# Shaping a nanobody against a Mycoplasma phocimorsus thioredoxin

The starting design is a 119-residue nanobody that lays its CDR3 loop along a thioredoxin family protein from Mycoplasma phocimorsus. Nothing here comes from an experiment: the structures and all effects on binding are computed.

Target sequence: MLLETTKSQLGNTLETGTKLLVFHAVWCPPCKMLKGELEQLDKLDLLPIFRVDIDVDKQFATDHGVQSIPTGFVYKDGQIVDKFQGFQTVDQLKSLVEKYL

Starting nanobody: EVQLLESGGGLVQPGGSLRLSCAASGRSISGYSMAWFRQAPGKERELVSEIKPDGGTSYADSVKGRFTISRDNSKNTLYLQMNSLKPEDTAVYYCNARRLLGGMVPFYWGQGTLVTVSS

The two are predicted to dock like this:
């Protein structure tokens, strides 16, 4: 599952299981490239993937210390256990998230 | 790191004019795309205008012909000239700097300056 969302729409979703949270913006070329890789990752059906537009939910990005995009966080049971900055291939994303499934 | 500080906001009557400034420090803005965003109460933040490092500009349709973005690299400062102001231009105006670096885009925000257009 790959969804565009905000903090309020997520509610308590990040508190359980393994999730990938990715911050992006529409004016960000590497974010557009990453979206294609995230779509390939989603086809593997490993974990839910959430995208947050930093111009829609600036505070959520700020609370995560995001100062460049794309930036992603791997959540496990409500805690950030890993992260990435910048463009990643589907193989890099898979290797990252598999450690926590 | 780039620090951005907006100024020039205030109360102005409809039809009036106002010039916003955004002073940058820490690094030269000459290599950055600079932008003004605004956020009215209860609304999402929206892009108002952008000026690229090569001088190319763009404007939201709602402000075209009334607002002019400019930069002075020698003063490390971004400007927004706002003419023919309307009540719907009332918002907090934010300065933004961003630069594509390989596979990522670092970005910086100012703290904002309030513009109120009211009788």
């Amino acid at each position: 599952m790959l969804l565009e969302t905000t903090k309020s729409q997520l509610g308590n979703t990040l508190e359980t299981g393994t999730k990938l949270l990715v911050f992006h913006a529409v004016w960000c070329p590497p974010c557009k490239m990453l979206k294609g890789e995230l779509e390939q990752l989603d086809k593997l059906d490993l974990l839910p993937i959430f995208r947050v537009d930093i111009d829609v939910d600036k505070q959520f990005a700020t609370d995560h210390g995001v100062q460049s995009i794309p930036t992603g966080f791997v959540y496990k049971d409500g805690q950030i256990v890993d992260k990435f900055q910048g463009f990643q291939t589907v193989d890099q994303l898979k290797s990252l998230v598999e450690k926590y499934l | 790191e780039v620090q951005l500080l907006e100024s020039g906001g205030g109360l102005v009557q409809p039809g009036g004019s106002l010039r916003l400034s955004c002073a940058a420090s820490g690094r030269s803005i000459s290599g950055y795309s600079m932008a003004w965003f605004r956020q009215a109460p209860g609304k999402e933040r929206e892009l108002v205008s952008e000026i690229k490092p090569d001088g190319g500009t763009s404007y939201a349709d709602s402000v075209k012909g009334r607002f002019t973005i400019s930069r002075d690299n020698s003063k490390n400062t971004l400007y927004l000239q706002m003419n023919s102001l309307k009540p719907e231009d009332t918002a907090v105006y934010y300065c933004n700097a961003r630069r594509l670096l390989g596979g990522m885009v670092p970005f910086y925000w100012g703290q904002g300056t309030l513009v109120t257009v009211s009788s």

Numbering runs sequentially along each chain, not by an antibody scheme. The binder's G103, V105 and F107 form backbone-to-backbone hydrogen bonds with the target's F87, I69 and Q67, respectively. CDR3 side chains gather around target W27, C28 and P30, while the binder's framework residues R45 and W109 rest against target K58.

Each trial alters the incumbent, the best design so far, and its changes carry forward only if it scores above that design.

## CDR3 around target W27

Trial 1 makes L100I+G102V+F107V. Binder L100 touches target P30, which G102 only grazes, and F107 fills a site lined by target W27, I54 and V66 through I69. The variant scores below the starting design. I100 shifts to target P29, V102 finds no steady partner, and P106 loses target S68. V107 keeps the backbone bond but lies against I69 alone. An underfilled site may contribute, though the three changes cannot be separated.

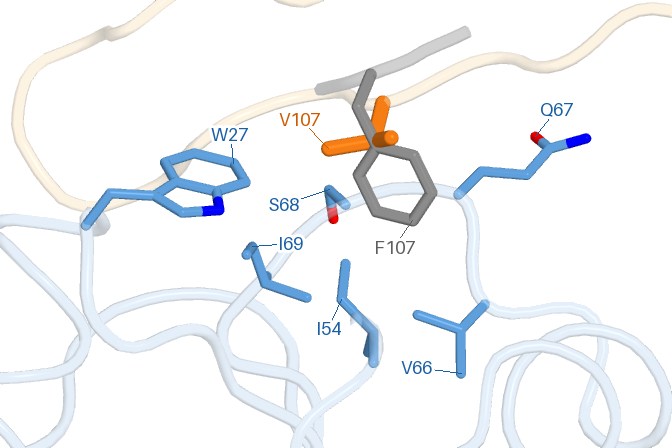
F107V beside target W27, I54 and V66 through I69, with the old side chain gray, the new one orange and target residues blue. The close-ups each come from a single predicted structure, whose polar contacts are dashed; only those that persist from model to model count as bonds in the text.

Trial 2 combines R98L+V105I+P106D. Binder R98 leans on target W27, V105 on W27, C28 and P30, and P106 on S68. This combination underperforms badly in silico. The nanobody can no longer be placed with confidence, so there are no new contacts to read and no single change to blame.

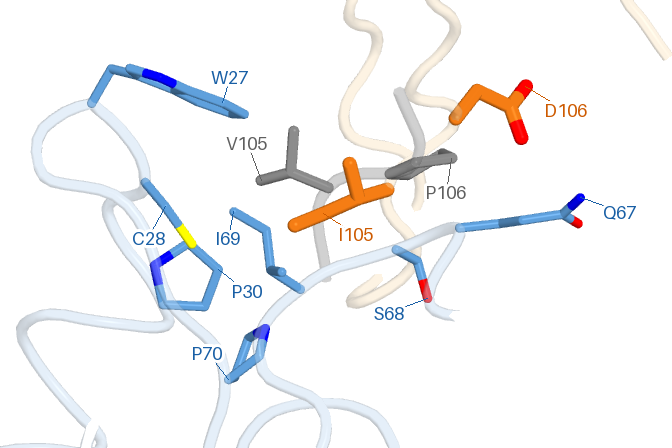
V105I+P106D, laid onto the earlier design's pose, near target W27, C28, P30 and Q67 through P70.

Trial 3 makes R98Q alone, replacing the arginine that lies against target W27. It scores far below the incumbent and yields no reliable pose. Arginine's flat, charged end can stack on a tryptophan ring, and glutamine may be a poor substitute in this loop.

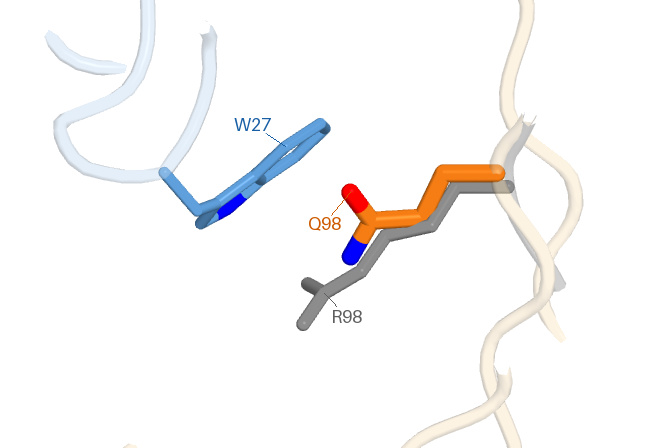
R98Q beside target W27.

In trial 4, F107Y adds a hydroxyl to the ring seated among target W27, I54 and V66 through I69. The two designs score about level, so F107 stays. Tyrosine retains the ring's contacts and adds a hydrogen bond to the backbone of target V66, while binder F37 reaches target D55. The new bond may only repay the cost of taking the hydroxyl out of water.

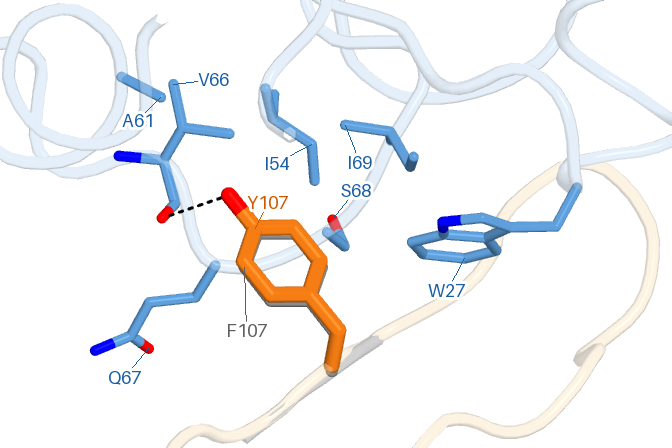
F107Y among target W27, I54, A61 and V66 through I69.

Trial 5, R98V, puts a short, branched side chain where arginine meets target W27. The variant underperforms by a wide margin in silico, again without a trustworthy pose. Hydrophobic character alone apparently does not satisfy this position.

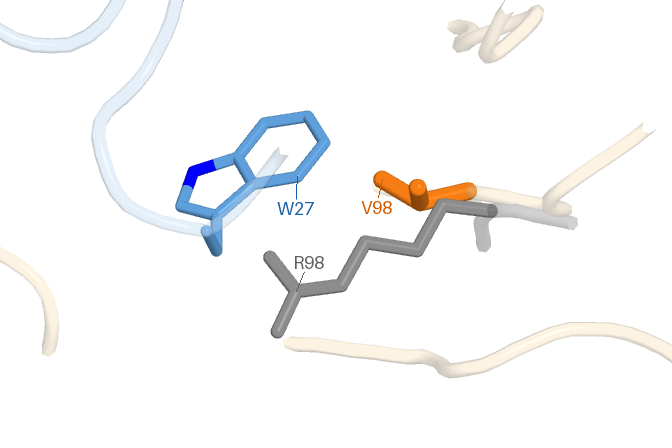
R98V next to target W27.

## Target S68 and the W27 to P30 patch

Trial 6 makes I29T+R99L+P106L. Binder I29, in CDR1, and R99 have no lasting contact with the target, while P106 touches target S68. The variant scores above the starting design and becomes the incumbent. L106 still touches S68, and T29 and L99 still lack steady partners, so the contacts do not explain the gain. An effect on loop shape is possible, but none of the changes is tested alone.

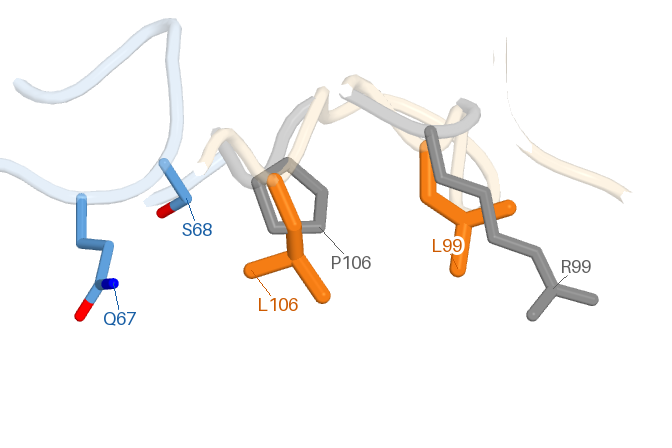
P106L+R99L with target Q67 and S68.

Trial 7 applies V105I, enlarging the side chain that meets target W27, C28 and P30. It outperforms the incumbent in silico and is kept. I105 has the same neighbors and the same backbone bond to target I69. Elsewhere, binder Q39 and Y94 gain hydrogen bonds to target K58, and R45 gains a backbone bond to target D55. The extra carbon may fill the patch better and let the framework settle. This change was also part of trial 2, which shows how a poor combination can contain a useful member.

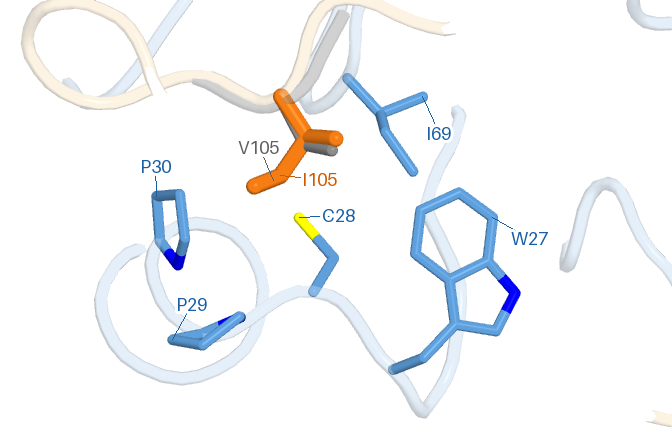
V105I against target W27 through P30 and I69.

Trial 8 tries R98N, a short amide in place of the arginine on target W27. It scores above the incumbent and carries forward. N98 still touches W27, so a positive charge is not required here. The contacts do not reveal why asparagine succeeds where glutamine did not. Its shorter reach may matter, but so may the changes adopted since trial 3.

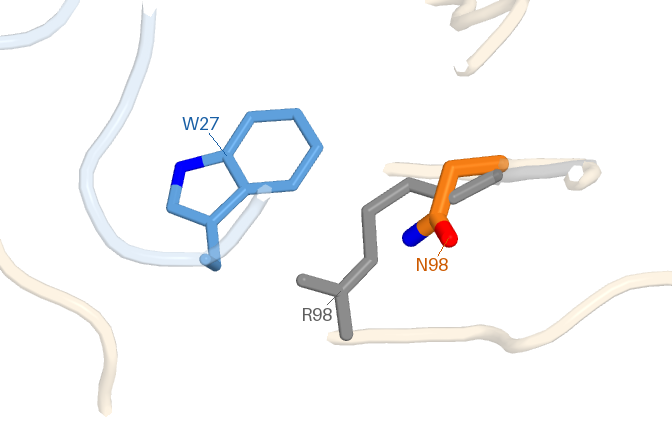
R98N alongside target W27.

## The side chains flanking target I69

Trial 9, I105W, introduces a large aromatic ring where isoleucine contacts target W27, C28 and P30. The result scores far below the incumbent, and no dependable pose emerges. With its backbone tied to target I69, this position probably has too little room for tryptophan.

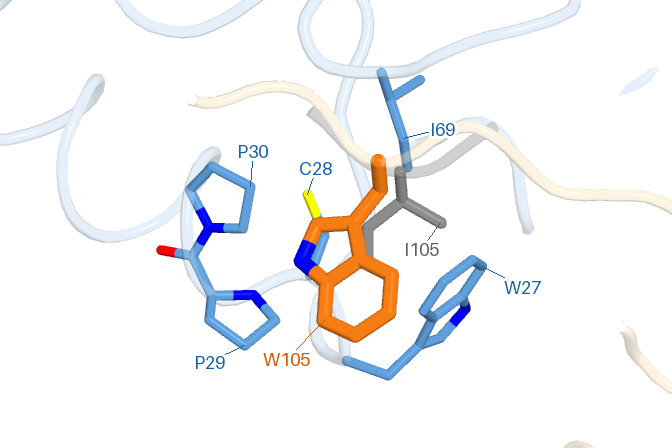
I105W with target W27 through P30 and I69.

Trial 10 replaces the same isoleucine, on the same patch, through I105R. This variant heavily underperforms in silico. R105 holds on to target W27 and the I69 backbone bond but loses C28 and P30, and binder Y108 parts from target Q67. A long, charged side chain is likely a poor match for this compact nonpolar surface.

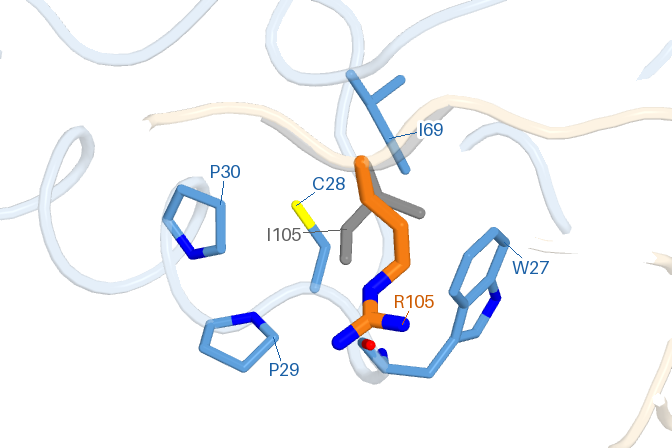
I105R near target W27 through P30 and I69.

Trial 11 makes F107D, exchanging the ring among target W27, I54 and V66 through I69 for a small acid. It scores far below the incumbent, and its placement is uncertain. A plausible cause is the cost of burying a carboxylate among largely nonpolar side chains.

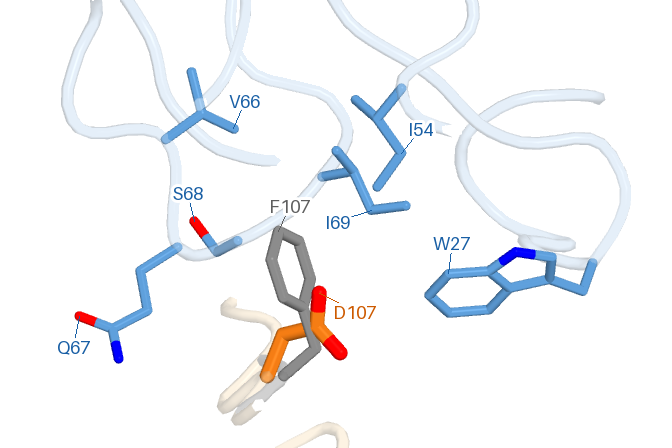
F107D, laid onto the earlier design's pose, among target W27, I54 and V66 through I69.

Trial 12 brings M104R+I105L+F107I. Binder M104 touches target S68 and Q85, I105 covers W27, C28 and P30, and F107 occupies the site just described. The trio outperforms the incumbent in silico and replaces it. R104 keeps S68, L105 keeps W27 and C28, and I107 keeps W27 and I69, with the backbone bonds at 105 and 107 intact. Binder W109 now reaches target W27, while Y108 loses target Q67.

The altered side chains touch less of the target, so a broader footprint is not always better. The new W109 contact may compensate, but this trial cannot assign credit to any one change.

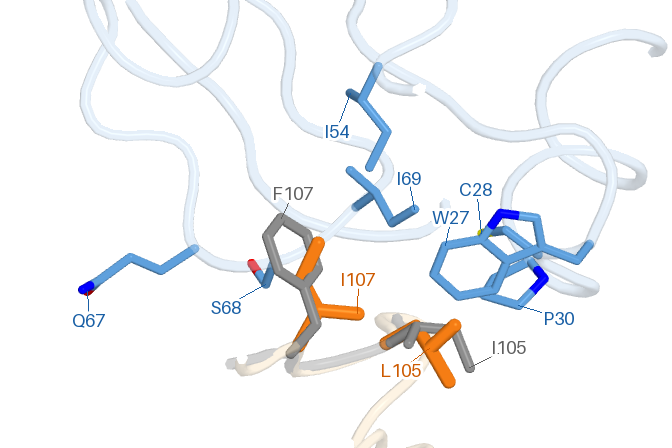
F107I+I105L with target W27, C28, P30, I54 and Q67 through I69.

Trial 13, R104K, swaps one positive side chain for another against target S68. The variant scores about even with the incumbent, and R104 remains. K104 also touches S68, and binder I107 picks up a side contact with target Q67. Nothing peculiar to arginine seems necessary here.

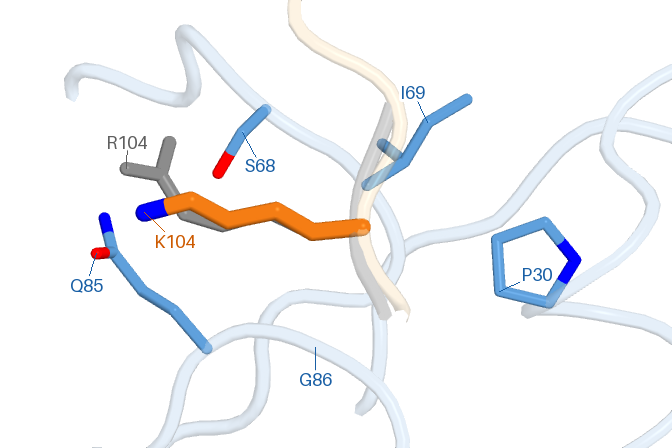
R104K near target P30, S68, I69, Q85 and G86.

## Target W27 and the neighboring loops

Trial 14 makes L105V, shortening the leucine that rests on target W27 and C28. It scores below the incumbent. V105 keeps the backbone bond to target I69 but trades W27 and C28 for P30, and binder W109 loses target W27. Together with trial 7, this suggests that valine is a little too small for the site.

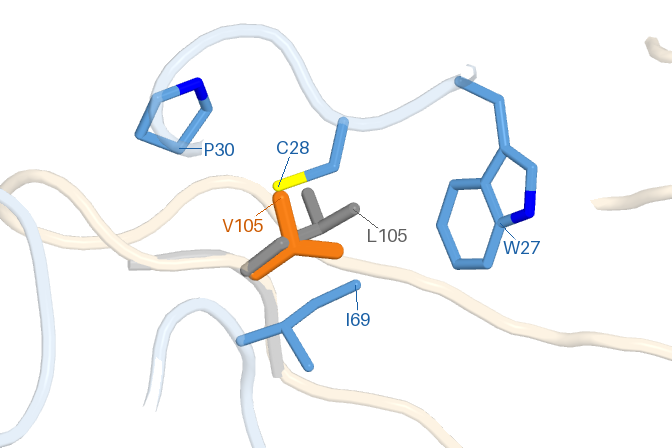
L105V beside target W27, C28, P30 and I69.

In trial 15, N98H replaces the asparagine on target W27. The designs perform about equally in silico, so N98 stays. H98 touches the same tryptophan. Both side chains carry a flat polar group close to the backbone, which may be why one can stand in for the other.

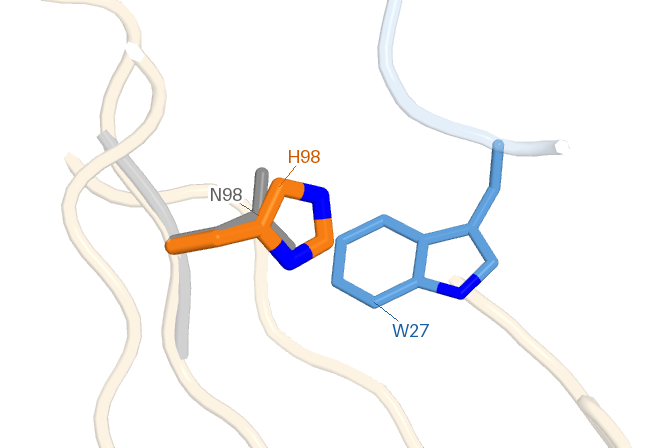
N98H next to target W27.

Trial 16 combines G103Y+L106S+I107Y. Binder G103 bonds to the backbone of target F87, L106 only brushes Q67 and S68, and I107 contacts W27 and I69. The variant scores far below the incumbent. Y103 keeps its backbone bond and lies against target M33 and F87, S106 remains peripheral, and Y107 makes the broad contacts seen in trial 4. Binder L105 also settles against target I69, but R104 loses target S68, and R45 loses its backbone bond and packing with target D55. The added bulk may shift the whole nanobody. Tyrosine at 107 was tolerated earlier, so it cannot simply be blamed.

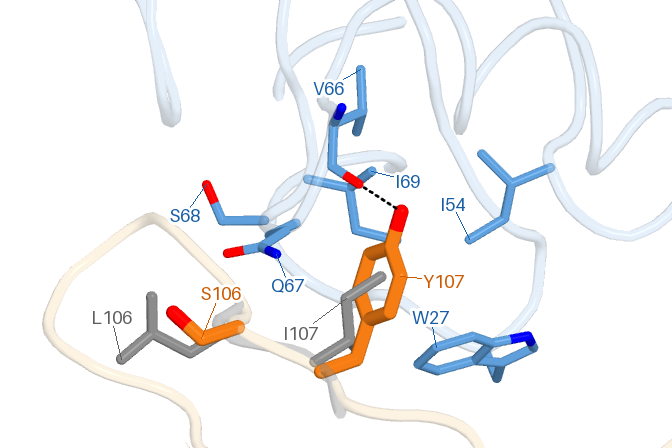
I107Y+L106S with target W27, I54 and V66 through I69.

Trial 17 makes R104N+L105Y+L106V. Binder R104 meets target S68, L105 sits on W27 and C28, and L106 skims Q67 and S68. The combination underperforms severely in silico and gives no convincing pose. Crowding by Y105 would agree with the tryptophan result, although the neighboring changes could contribute.

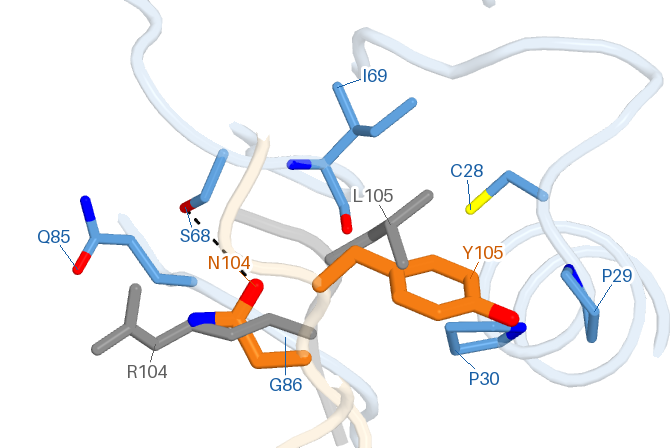
L105Y+R104N near target C28 through P30, S68, I69, Q85 and G86.

Trial 18, L105I, moves the branch point of the side chain on target W27 and C28. It scores roughly level with the incumbent, which keeps L105. I105 retains the backbone bond to target I69 and touches C28 and P30, while binder W109 loses target W27. That loss also occurred with valine, so it is unlikely to explain trial 14 by itself. Size seems to matter more than branching.

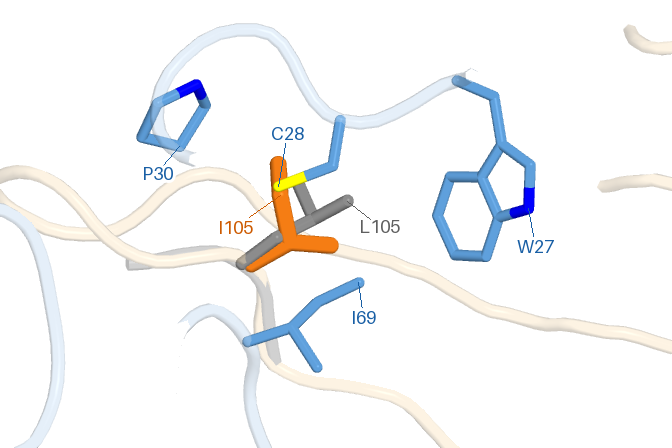
L105I against target W27, C28, P30 and I69.

## The whole interface

The best design is the one from trial 12. It carries I29T+R98N+R99L+M104R+V105L+P106L+F107I, scores far above the start and has a confidently predicted interface.

Final nanobody: EVQLLESGGGLVQPGGSLRLSCAASGRSTSGYSMAWFRQAPGKERELVSEIKPDGGTSYADSVKGRFTISRDNSKNTLYLQMNSLKPEDTAVYYCNANLLLGGRLLIYWGQGTLVTVSS

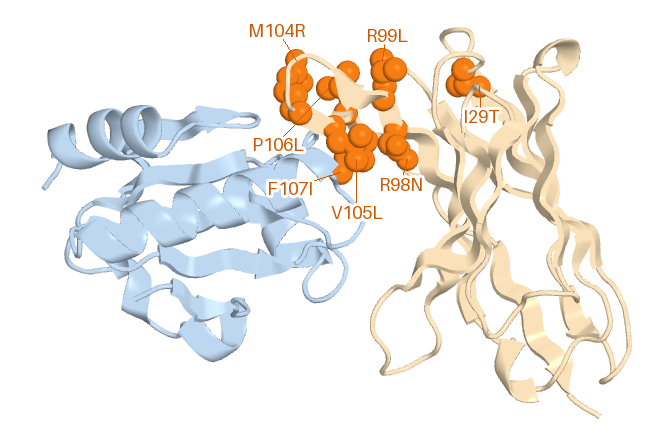
The final complex, with the target pale blue, the binder pale orange and side chains that differ from the start as orange spheres.

The predictions favor a CDR3 whose backbone at 103, 105 and 107 pairs with target F87, I69 and Q67. Target W27 is the hub, surrounded by binder F37, N98, L105, I107 and W109, while L100 covers target P30. The framework adds a polar edge, where binder Q39 and Y94 hydrogen-bond to target K58 and R45 forms a salt bridge with target D55.

At binder 105, the predicted preference is for a medium aliphatic side chain, leucine or isoleucine. Position 107 accepts phenylalanine or tyrosine, and isoleucine in the company of R104 and L105. Position 98 does best with asparagine or histidine, and 104 takes arginine or lysine about equally well.

The predictions argue against tryptophan or arginine at 105, and less strongly against valine there. They also disfavor aspartate at 107 and, at least in the starting loop, glutamine or valine at 98. Overall, they favor a close fit around target W27 that preserves both the backbone pairing and the framework contacts.